# Edits to a nanobody against a Bacillus cereus thermonuclease family protein

The target was a thermonuclease family protein from Bacillus cereus, possibly a single domain of it: MDGDTIIVDNKGQEKKVRMLLLDTPESVKPNEAPMPYRKEASHYTKQLLEGKTVELVYDKGQKQDHYQRDLAYVFLNRKCVESEILREGLGVVRYVKEPNTTLYEDFKQAQEEEKKEKKGVWSKNGYVTQKGKETSYN

The starting nanobody, numbered sequentially rather than by an antibody scheme, was: EVQLQASGGGLVQAGGSLRLSCAASRSLSSFMTVGWYRQAPGKQRELVASIINGISASYPDSVKGRFAISRDNAENTVYLQMNSLKPEDTAVYYCNTIDSNSQEFWGQGTQVTVSS

Here is the predicted structure of the unmutated complex.
């Protein structure tokens, strides 16, 4: 499990879910140093969701990626998990591809608020770059 | 400070309809999730309608096909249309909103009583 990818049990069937519009620092390639905040993001998502029942909410577009992960928003007790990860500074708004963009404005607002507070990834000078609707790690 | 004002409850015969309203003191567009709960005497509060901003509404099986949630951003009001009412729908109905910071806000309840 990464900070933006989870495994859920749906009626006895495991599903891999990639959270829409979110990119958390990830596991490194074999020859590269770990991305800053990777462990914090993975730990936060695990701590928040392990053992819990979540609701998967699909948008208007593609429902699975090429790795057969479901592409969905994740809600816990009617609260949006992506929004909470963004507010902790443990992820950025990324992979903004129509039509799977319904919650983009909500997530952008959450990201901009924690950016002002310089939380998590935003506290590291030069780590995060915004270009248009996309945000990425350097 | 968010104020939610629920209204539209009352007494209605079985098979009838009611429309509940929940007026918000803050723009509804600032809330990611809005919904309605109900609580009958001696029972736990249960969700009966939920809508996520820009996505379709969801309902438990007990009310699906009979209840419809909607929102009017221009009036800052959330509605619950209740059709084909049954005596077991008798409860106090509460509206609820959740913002992007996962903060919950609750309205005061409005009583719905369905007579047989």
């Amino acid at each position: 499990m990464d900070g933006d990818t989870i495994i859920v049990d749906n009626k006895g069937q495991e599903k891999k879910v990639r959270m829409l519009l979110l990119d958390t620092p990830e596991s490194v390639k074999p020859n590269e140093a770990p991305m800053p905040y990777r462990k914090e993001a993975s730990h936060y998502t695990k701590q928040l969701l392990e053992g819990k029942t979540v609701e998967l909410v699909y948008d208007k577009g593609q429902k699975q990626d090429h790795y057969q992960r479901d592409l969905a928003y994740v809600f816990l007790n009617r609260k949006c998990v992506e929004s909470e990860i963004l507010r902790e500074g443990l992820g950025v708004v990324r992979y903004v591809k129509e039509p799977n963009t319904t919650l983009y404005e909500d997530f952008k607002q959450a990201q901009e608020e924690e950016k002002k507070e310089k939380k998590g990834v935003w506290s590291k000078n030069g780590y995060v770059t915004q270009k248009g609707k996309e945000t990425s790690y350097n | 400070e968010v104020q939610l004002q629920a209204s539209g409850g009352g007494l209605v015969q079985a098979g009838g309809s009611l429309r509940l309203s929940c007026a918000a003191s803050r723009s509804l567009s600032s809330f990611m999730t809005v919904g309605w709960y109900r609580q009958a005497p001696g029972k736990q509060r249960e969700l009966v309608a939920s809508i996520i901003n820009g996505i379709s509404a969801s309902y438990p099986d007990s009310v699906k096909g009979r209840f419809a949630i909607s929102r009017d951003n221009a009036e800052n009001t959330v509605y619950l249309q209740m059709n084909s009412l049954k005596p077991e729908d008798t409860a106090v109905y509460y509206c609820n909103t959740i913002d992007s910071n996962s903060q919950e806000f609750w309205g005061q309840g409005t009583q719905v009583t369905v007579s047989s």

All structures and outcomes described here were computed predictions, not measurements.

Round 1. Carrying S29G/S102P, the binder was predicted to attach about as firmly as the starting design, which was retained. In CDR3, Pro102 gave up serine's hydrogen bond to target Glu84 but lay against Lys79, Ser83 and Glu84, while binder Glu104 lost its salt bridge to Lys79. New packing may have offset the lost polar contacts. Position 29 in CDR1 only grazed target Asp106 in either form.

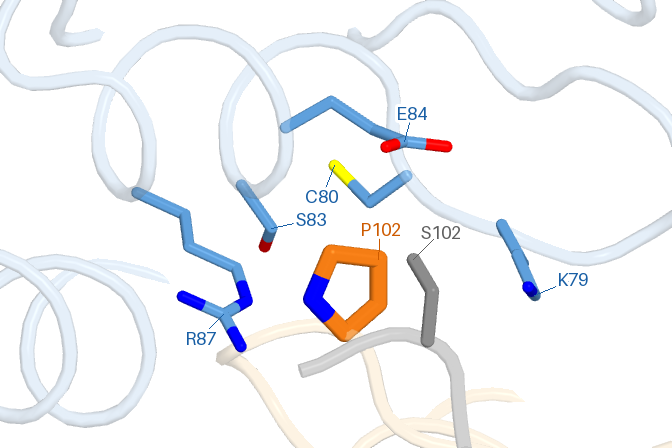
S102P, with the old side chain in gray, the new one in orange, and target residues including Lys79, Ser83 and Glu84 in blue. Here and below, any dashes link polar atoms that lie close in one sampled model; only those that persist from model to model count as bonds in the text.

Round 2. Set against S50A/S100D, the starting design remained by far the better predicted binder. The variant had no reliable placement on the target. Alanine could not supply the hydrogen bond from CDR2 Ser50 to target Arg78, and Asp100 may have brought a negative charge too near target Asp106.

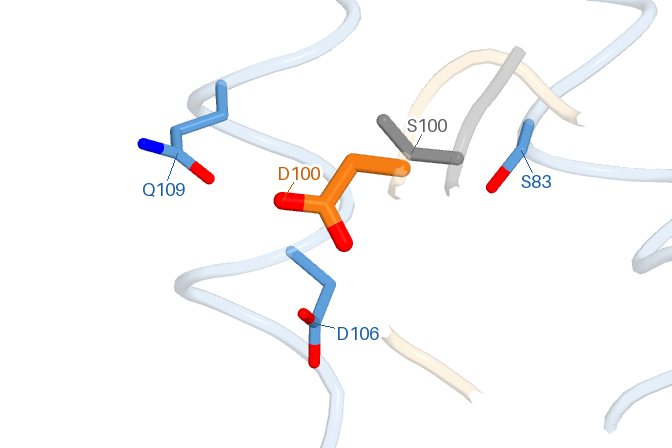
S100D with target Ser83, Asp106 and Gln109.

Round 3. After G35Y/I98Q, predicted affinity was much lower, and no credible complex emerged. Binder Gly35 had sat at the edge of target Arg78, and Ile98 had rested against Arg78 and Lys79. Tyrosine may have crowded the arginine, while glutamine offered a more polar partner for the hydrocarbon stems of both residues.

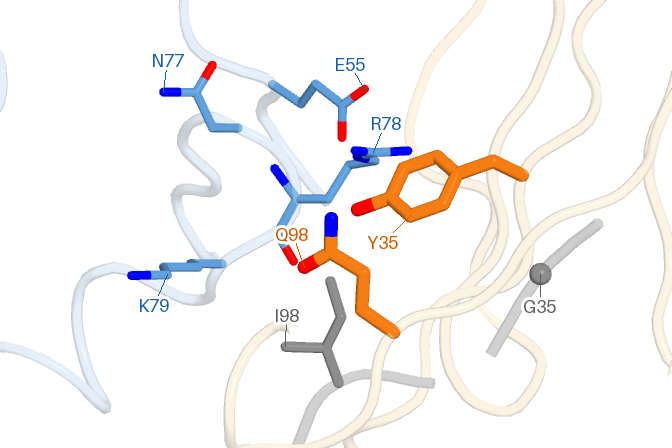
G35Y/I98Q near target Arg78 and Lys79.

Round 4. Variant N101L/S102I was predicted to enhance affinity and became the best design so far. Like asparagine, Leu101 touched and hydrogen-bonded to target Arg87, now through its backbone, and it also reached Ala110. Ile102 exchanged the hydrogen bond to Glu84 for packing across Lys79, Ser83 and Glu84. Binder Ser100 gained contacts with target Asp106 and Gln109, although Asn53 lost its bond to Asp106. The pair probably helped by covering nonpolar parts of these helices.

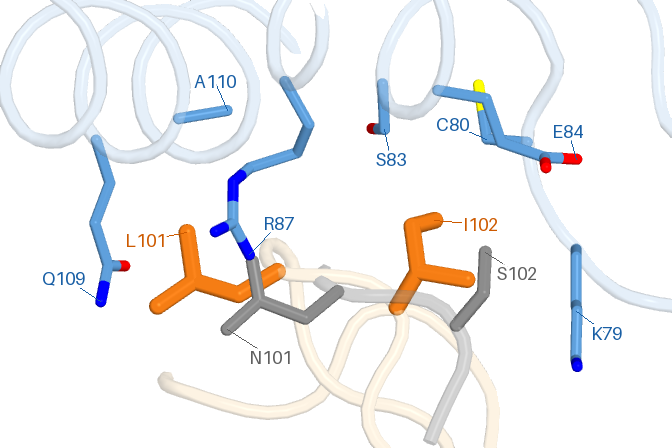
N101L/S102I with target Lys79, Ser83, Glu84, Arg87 and Ala110.

Round 5. G35R/S50T/I98L impaired predicted binding and was set aside. All three positions had bordered target Arg78, but the nanobody now docked differently: Arg35 formed a salt bridge with target Asp106, Thr50 hydrogen-bonded to the same residue, and Leu98 met Thr102. A positive charge beside Arg78 may have disfavored the earlier arrangement.

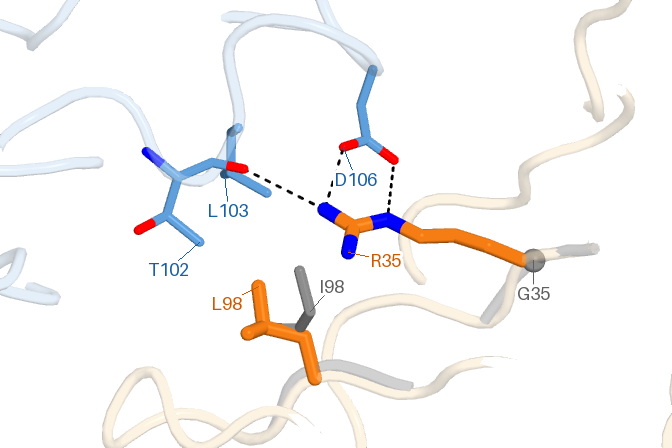
G35R/I98L with target Thr102, Leu103 and Asp106, the old binder laid onto the new pose.

Round 6. With T33N/I52T, modelled binding suffered, and neither edit was kept. Asn33 in CDR1 still hydrogen-bonded to target Arg78, but binder Tyr37 stopped packing against that arginine and Ser50 lost its bond to it. In CDR2, Ile52 had covered target Val57 and Phe75, whereas the smaller, polar threonine reached only Phe75, plausibly a poorer match for this hydrophobic patch.

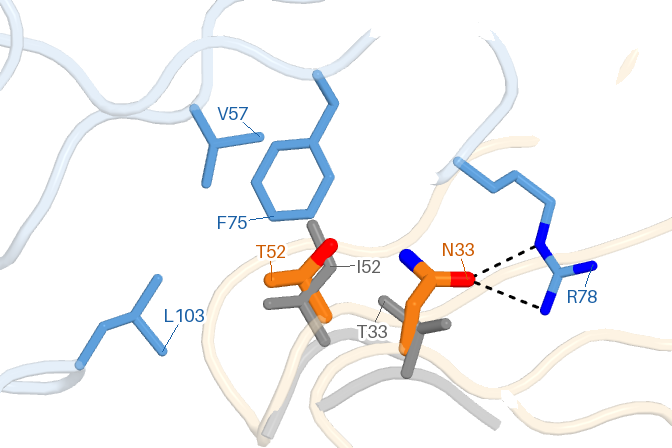
T33N/I52T with target Val57, Phe75 and Arg78.

Round 7. Carrying M32Q/S58T, the binder was expected to hold about as firmly as the best design so far, which stayed in place. Met32 in CDR1 had lain against target Phe75, Cys80, Asp106 and Phe107. Glutamine kept only Asp106 but added a hydrogen bond to Ser83, apparently an even trade. Thr58 merely brushed target Glu55.

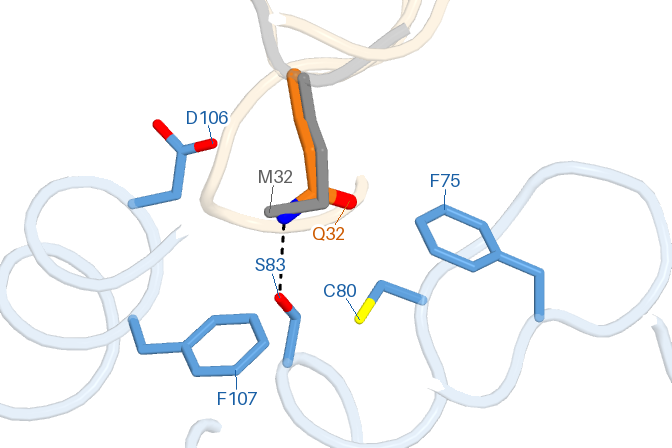
M32Q with target Phe75, Cys80, Ser83, Asp106 and Phe107.

Round 8. Beside S100T/L101I, the best design so far was still the better predicted binder. Thr100 kept serine's packing on target Asp106 without its hydrogen bond to Gln109. Ile101 touched Ala110 and Glu113 but lost leucine's contacts with Arg87. Both new side chains branch next to the backbone, which may have hindered the loop's fit.

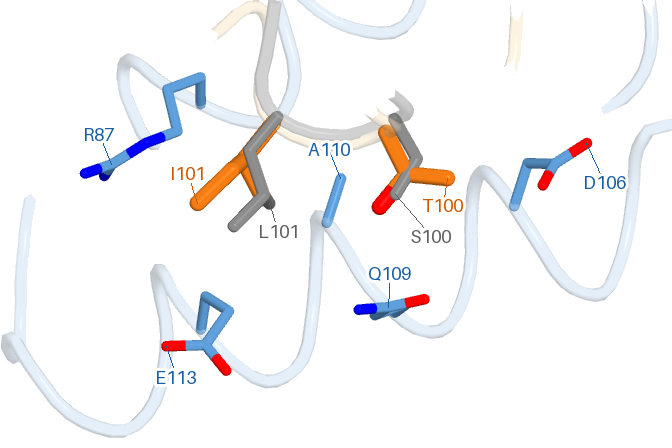
S100T/L101I with target Arg87, Asp106, Gln109, Ala110 and Glu113.

Round 9. After N53F/I102Y, computed affinity fell sharply, and the binder could not be placed with confidence. Asn53 had skimmed target Thr102, Leu103 and Asp106, while Ile102 had fitted against Lys79, Ser83 and Glu84. A rigid aromatic ring may have been too bulky at either site.

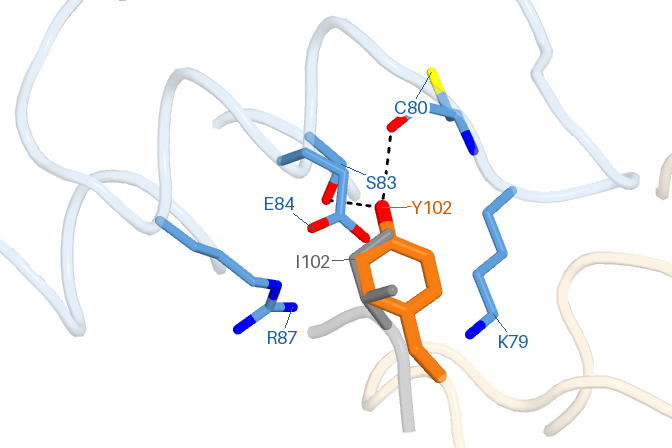
I102Y with target Lys79, Ser83 and Glu84.

Round 10. Variant M32Q/N53K/G54L was predicted to raise affinity, and all three edits were carried forward. Gln32 replaced much of methionine's packing with hydrogen bonds to target Ser83 and Asp106. Lys53 turned a marginal contact into a salt bridge with Asp106 and laid its stem along Thr102 and Leu103. Leu54 made no lasting contact. Since M32Q had appeared in a neutral variant, lysine was a plausible contributor, though it was not tested alone.

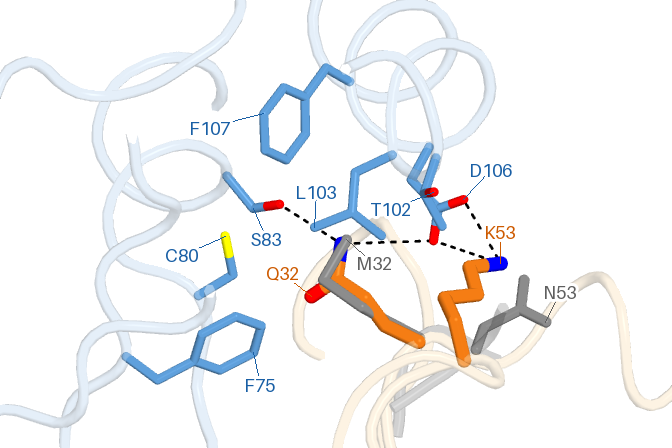
M32Q/N53K with target Ser83, Thr102, Leu103 and Asp106.

Round 11. G35E/S58R weakened predicted binding and was discarded. Both edits made salt bridges where contact had been faint, Glu35 with target Arg78 and Arg58 with target Glu55. However, binder Thr33 lost its hydrogen bond and packing at Arg78, and framework Leu47 lost its packing there too. The new charge pairs seemingly did not repay that disruption.

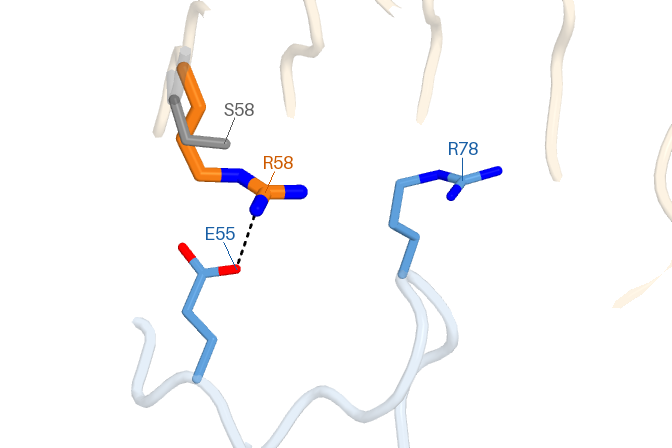
S58R with target Glu55 and Arg78.

Round 12. With Q32N/S56V, predicted binding suffered badly. Asparagine, one methylene shorter than glutamine, lost the hydrogen bonds to target Ser83 and Asp106, suggesting that reach mattered. Val56 gained packing on target Val57, but its CDR2 neighbors Lys53 and Ile55 lost contact with target Thr102 and Tyr73, respectively.

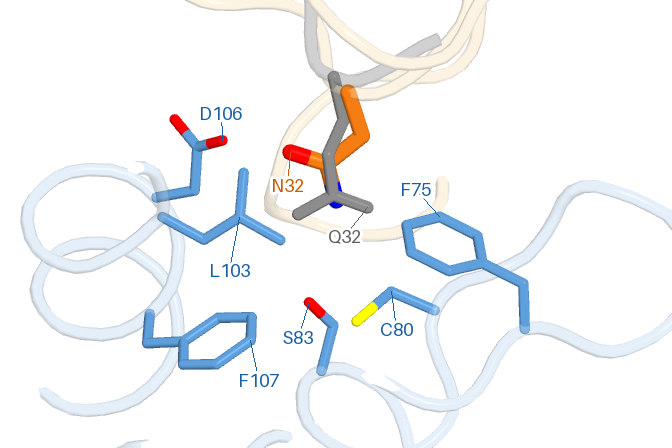
Q32N with target Cys80, Ser83, Leu103 and Asp106.

Round 13. Carrying S56R/I98E/E104F, the binder was predicted to attach far less firmly, with no dependable docking arrangement. Glu98 replaced the isoleucine that had supported target Arg78, so charge complementarity may have been no substitute for packing. Binder Ser56 and Glu104 had been peripheral, and their contacts offered little explanation.

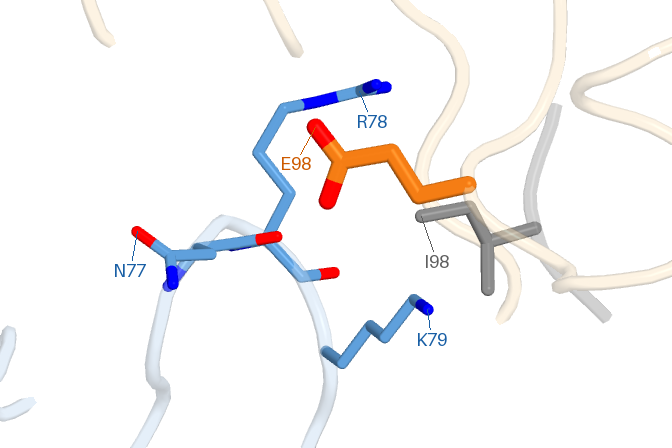
I98E with target Arg78 and Lys79, the variant laid onto the earlier design's pose.

Round 14. Against S56E/L101V, the best design so far kept its lead in predicted binding. Glu56 put a negative charge close to target Glu55, a likely repulsion. Val101 preserved the contacts with target Arg87 and Ala110 but, being shorter than leucine, missed Gln109. Binder Ile55 again lost target Tyr73.

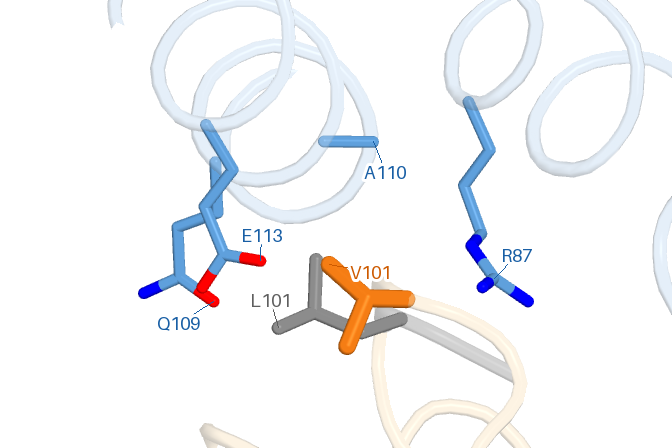
L101V with target Arg87, Gln109 and Ala110.

Round 15. After S100M/I102M, modelled affinity was much lower. Met100 touched target Asp106 and Gln109 but lacked serine's hydrogen bond. Met102 kept target Lys79 and Ser83 while exchanging Glu84 for Cys80. Long, flexible chains may have fitted poorly here, although these modest contact changes did not explain the size of the drop.

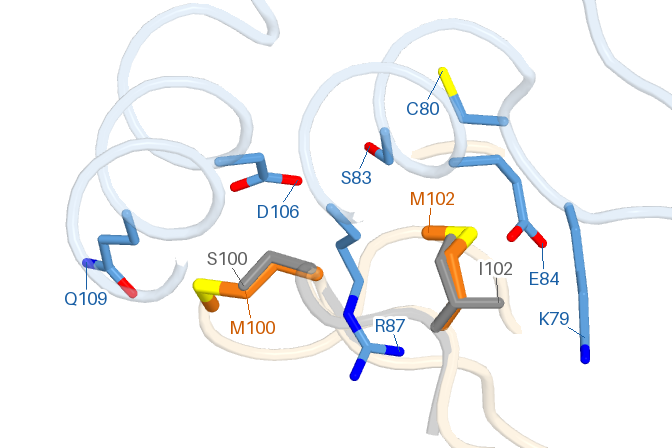
S100M/I102M with target Lys79, Cys80, Ser83, Glu84, Asp106 and Gln109.

Round 16. Variant T33M/S56G was predicted to lower affinity and was not kept. Met33 lay against target Phe75 and Arg78, but its side chain could not replace threonine's hydrogen bond to the Arg78 backbone. Gly56 hardly touched the target, much like serine, though it may have loosened CDR2.

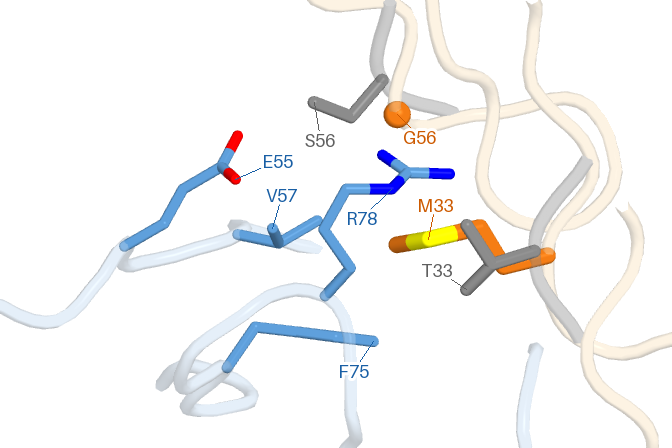
T33M/S56G with target Val57, Phe75 and Arg78.

Round 17. T33N/S100A improved predicted binding and became the best design so far. Asn33 kept the hydrogen bond to the backbone of target Arg78 and also bonded to its side chain, while binder Ser50 let go of that residue. Ala100 stayed against target Asp106 without the bond to Gln109, so smallness seemed more important there than polarity. Binder Ser56 gained packing on target Val57. The earlier setback with T33N might thus have reflected I52T, though the background also differed.

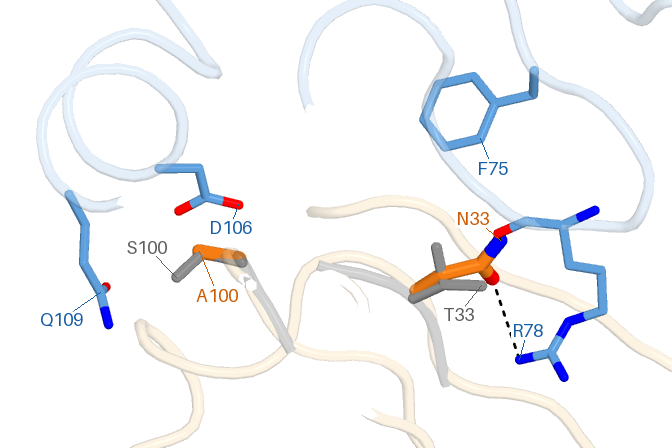
T33N/S100A with target Arg78, Asp106 and Gln109.

Round 18. With N33E/I55V, predicted binding suffered severely, and no trustworthy complex was obtained. Glutamate, although opposite in charge to target Arg78, could not donate a side-chain hydrogen bond to its backbone. Ile55 had spanned target Val57, Asp59, Lys60, Tyr73 and Thr102, and valine may have underfilled that site.

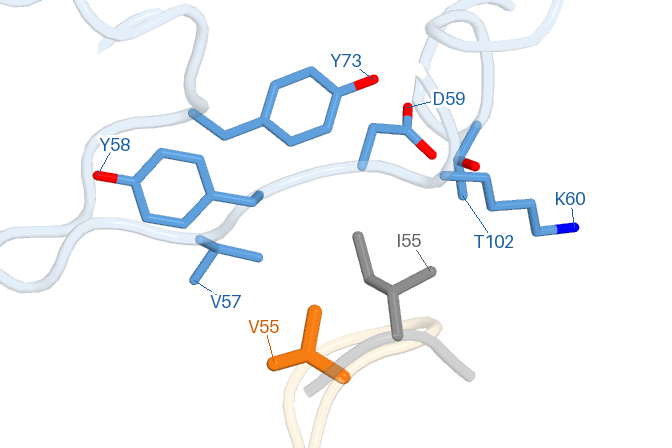
I55V with target Val57, Asp59, Lys60, Tyr73 and Thr102.

The best design overall came from round 17 and carried M32Q/T33N/N53K/G54L/S100A/N101L/S102I. It had a confidently modelled interface and was predicted to bind far better than the start.

Its sequence was: EVQLQASGGGLVQAGGSLRLSCAASRSLSSFQNVGWYRQAPGKQRELVASIIKLISASYPDSVKGRFAISRDNAENTVYLQMNSLKPEDTAVYYCNTIDALIQEFWGQGTQVTVSS

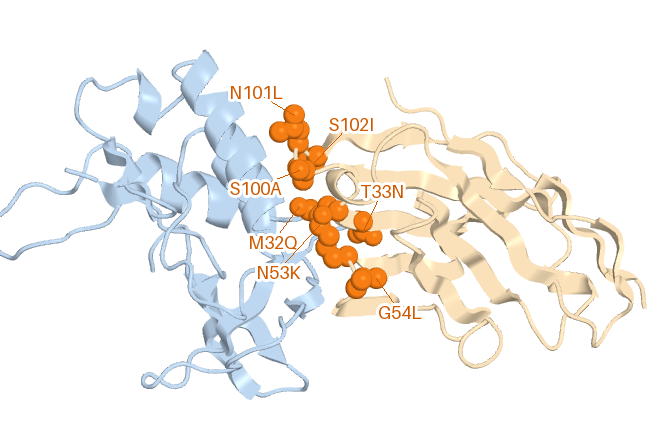
The final complex, with the target in pale blue, the binder in pale orange, and side chains that differ from the start as orange spheres.

The predictions favored a binder that enclosed target Arg78, with hydrogen bonds from Asn33, Tyr37 and Asn96, packing from Leu47 and Ile98, and glycine left at position 35. At target Asp106 they favored a long neutral amide at binder position 32, lysine at 53 and a small residue at 100. Medium-sized aliphatic side chains suited the rest: binder Ile52 on target Phe75, Ile55 by Val57 and Tyr73, Leu101 by Arg87 and Ala110, and Ile102 across Lys79, Ser83 and Glu84.

Because edits came in groups, the individual preferences remained inferences. The predictions weighed against enlarging binder positions 35 and 100, placing long or aromatic residues at 102, shortening 32, 52, 55 or 101, and putting an acid beside target Glu55. They also disfavored adding charges around Arg78 at the expense of the packing and hydrogen bonds that held it.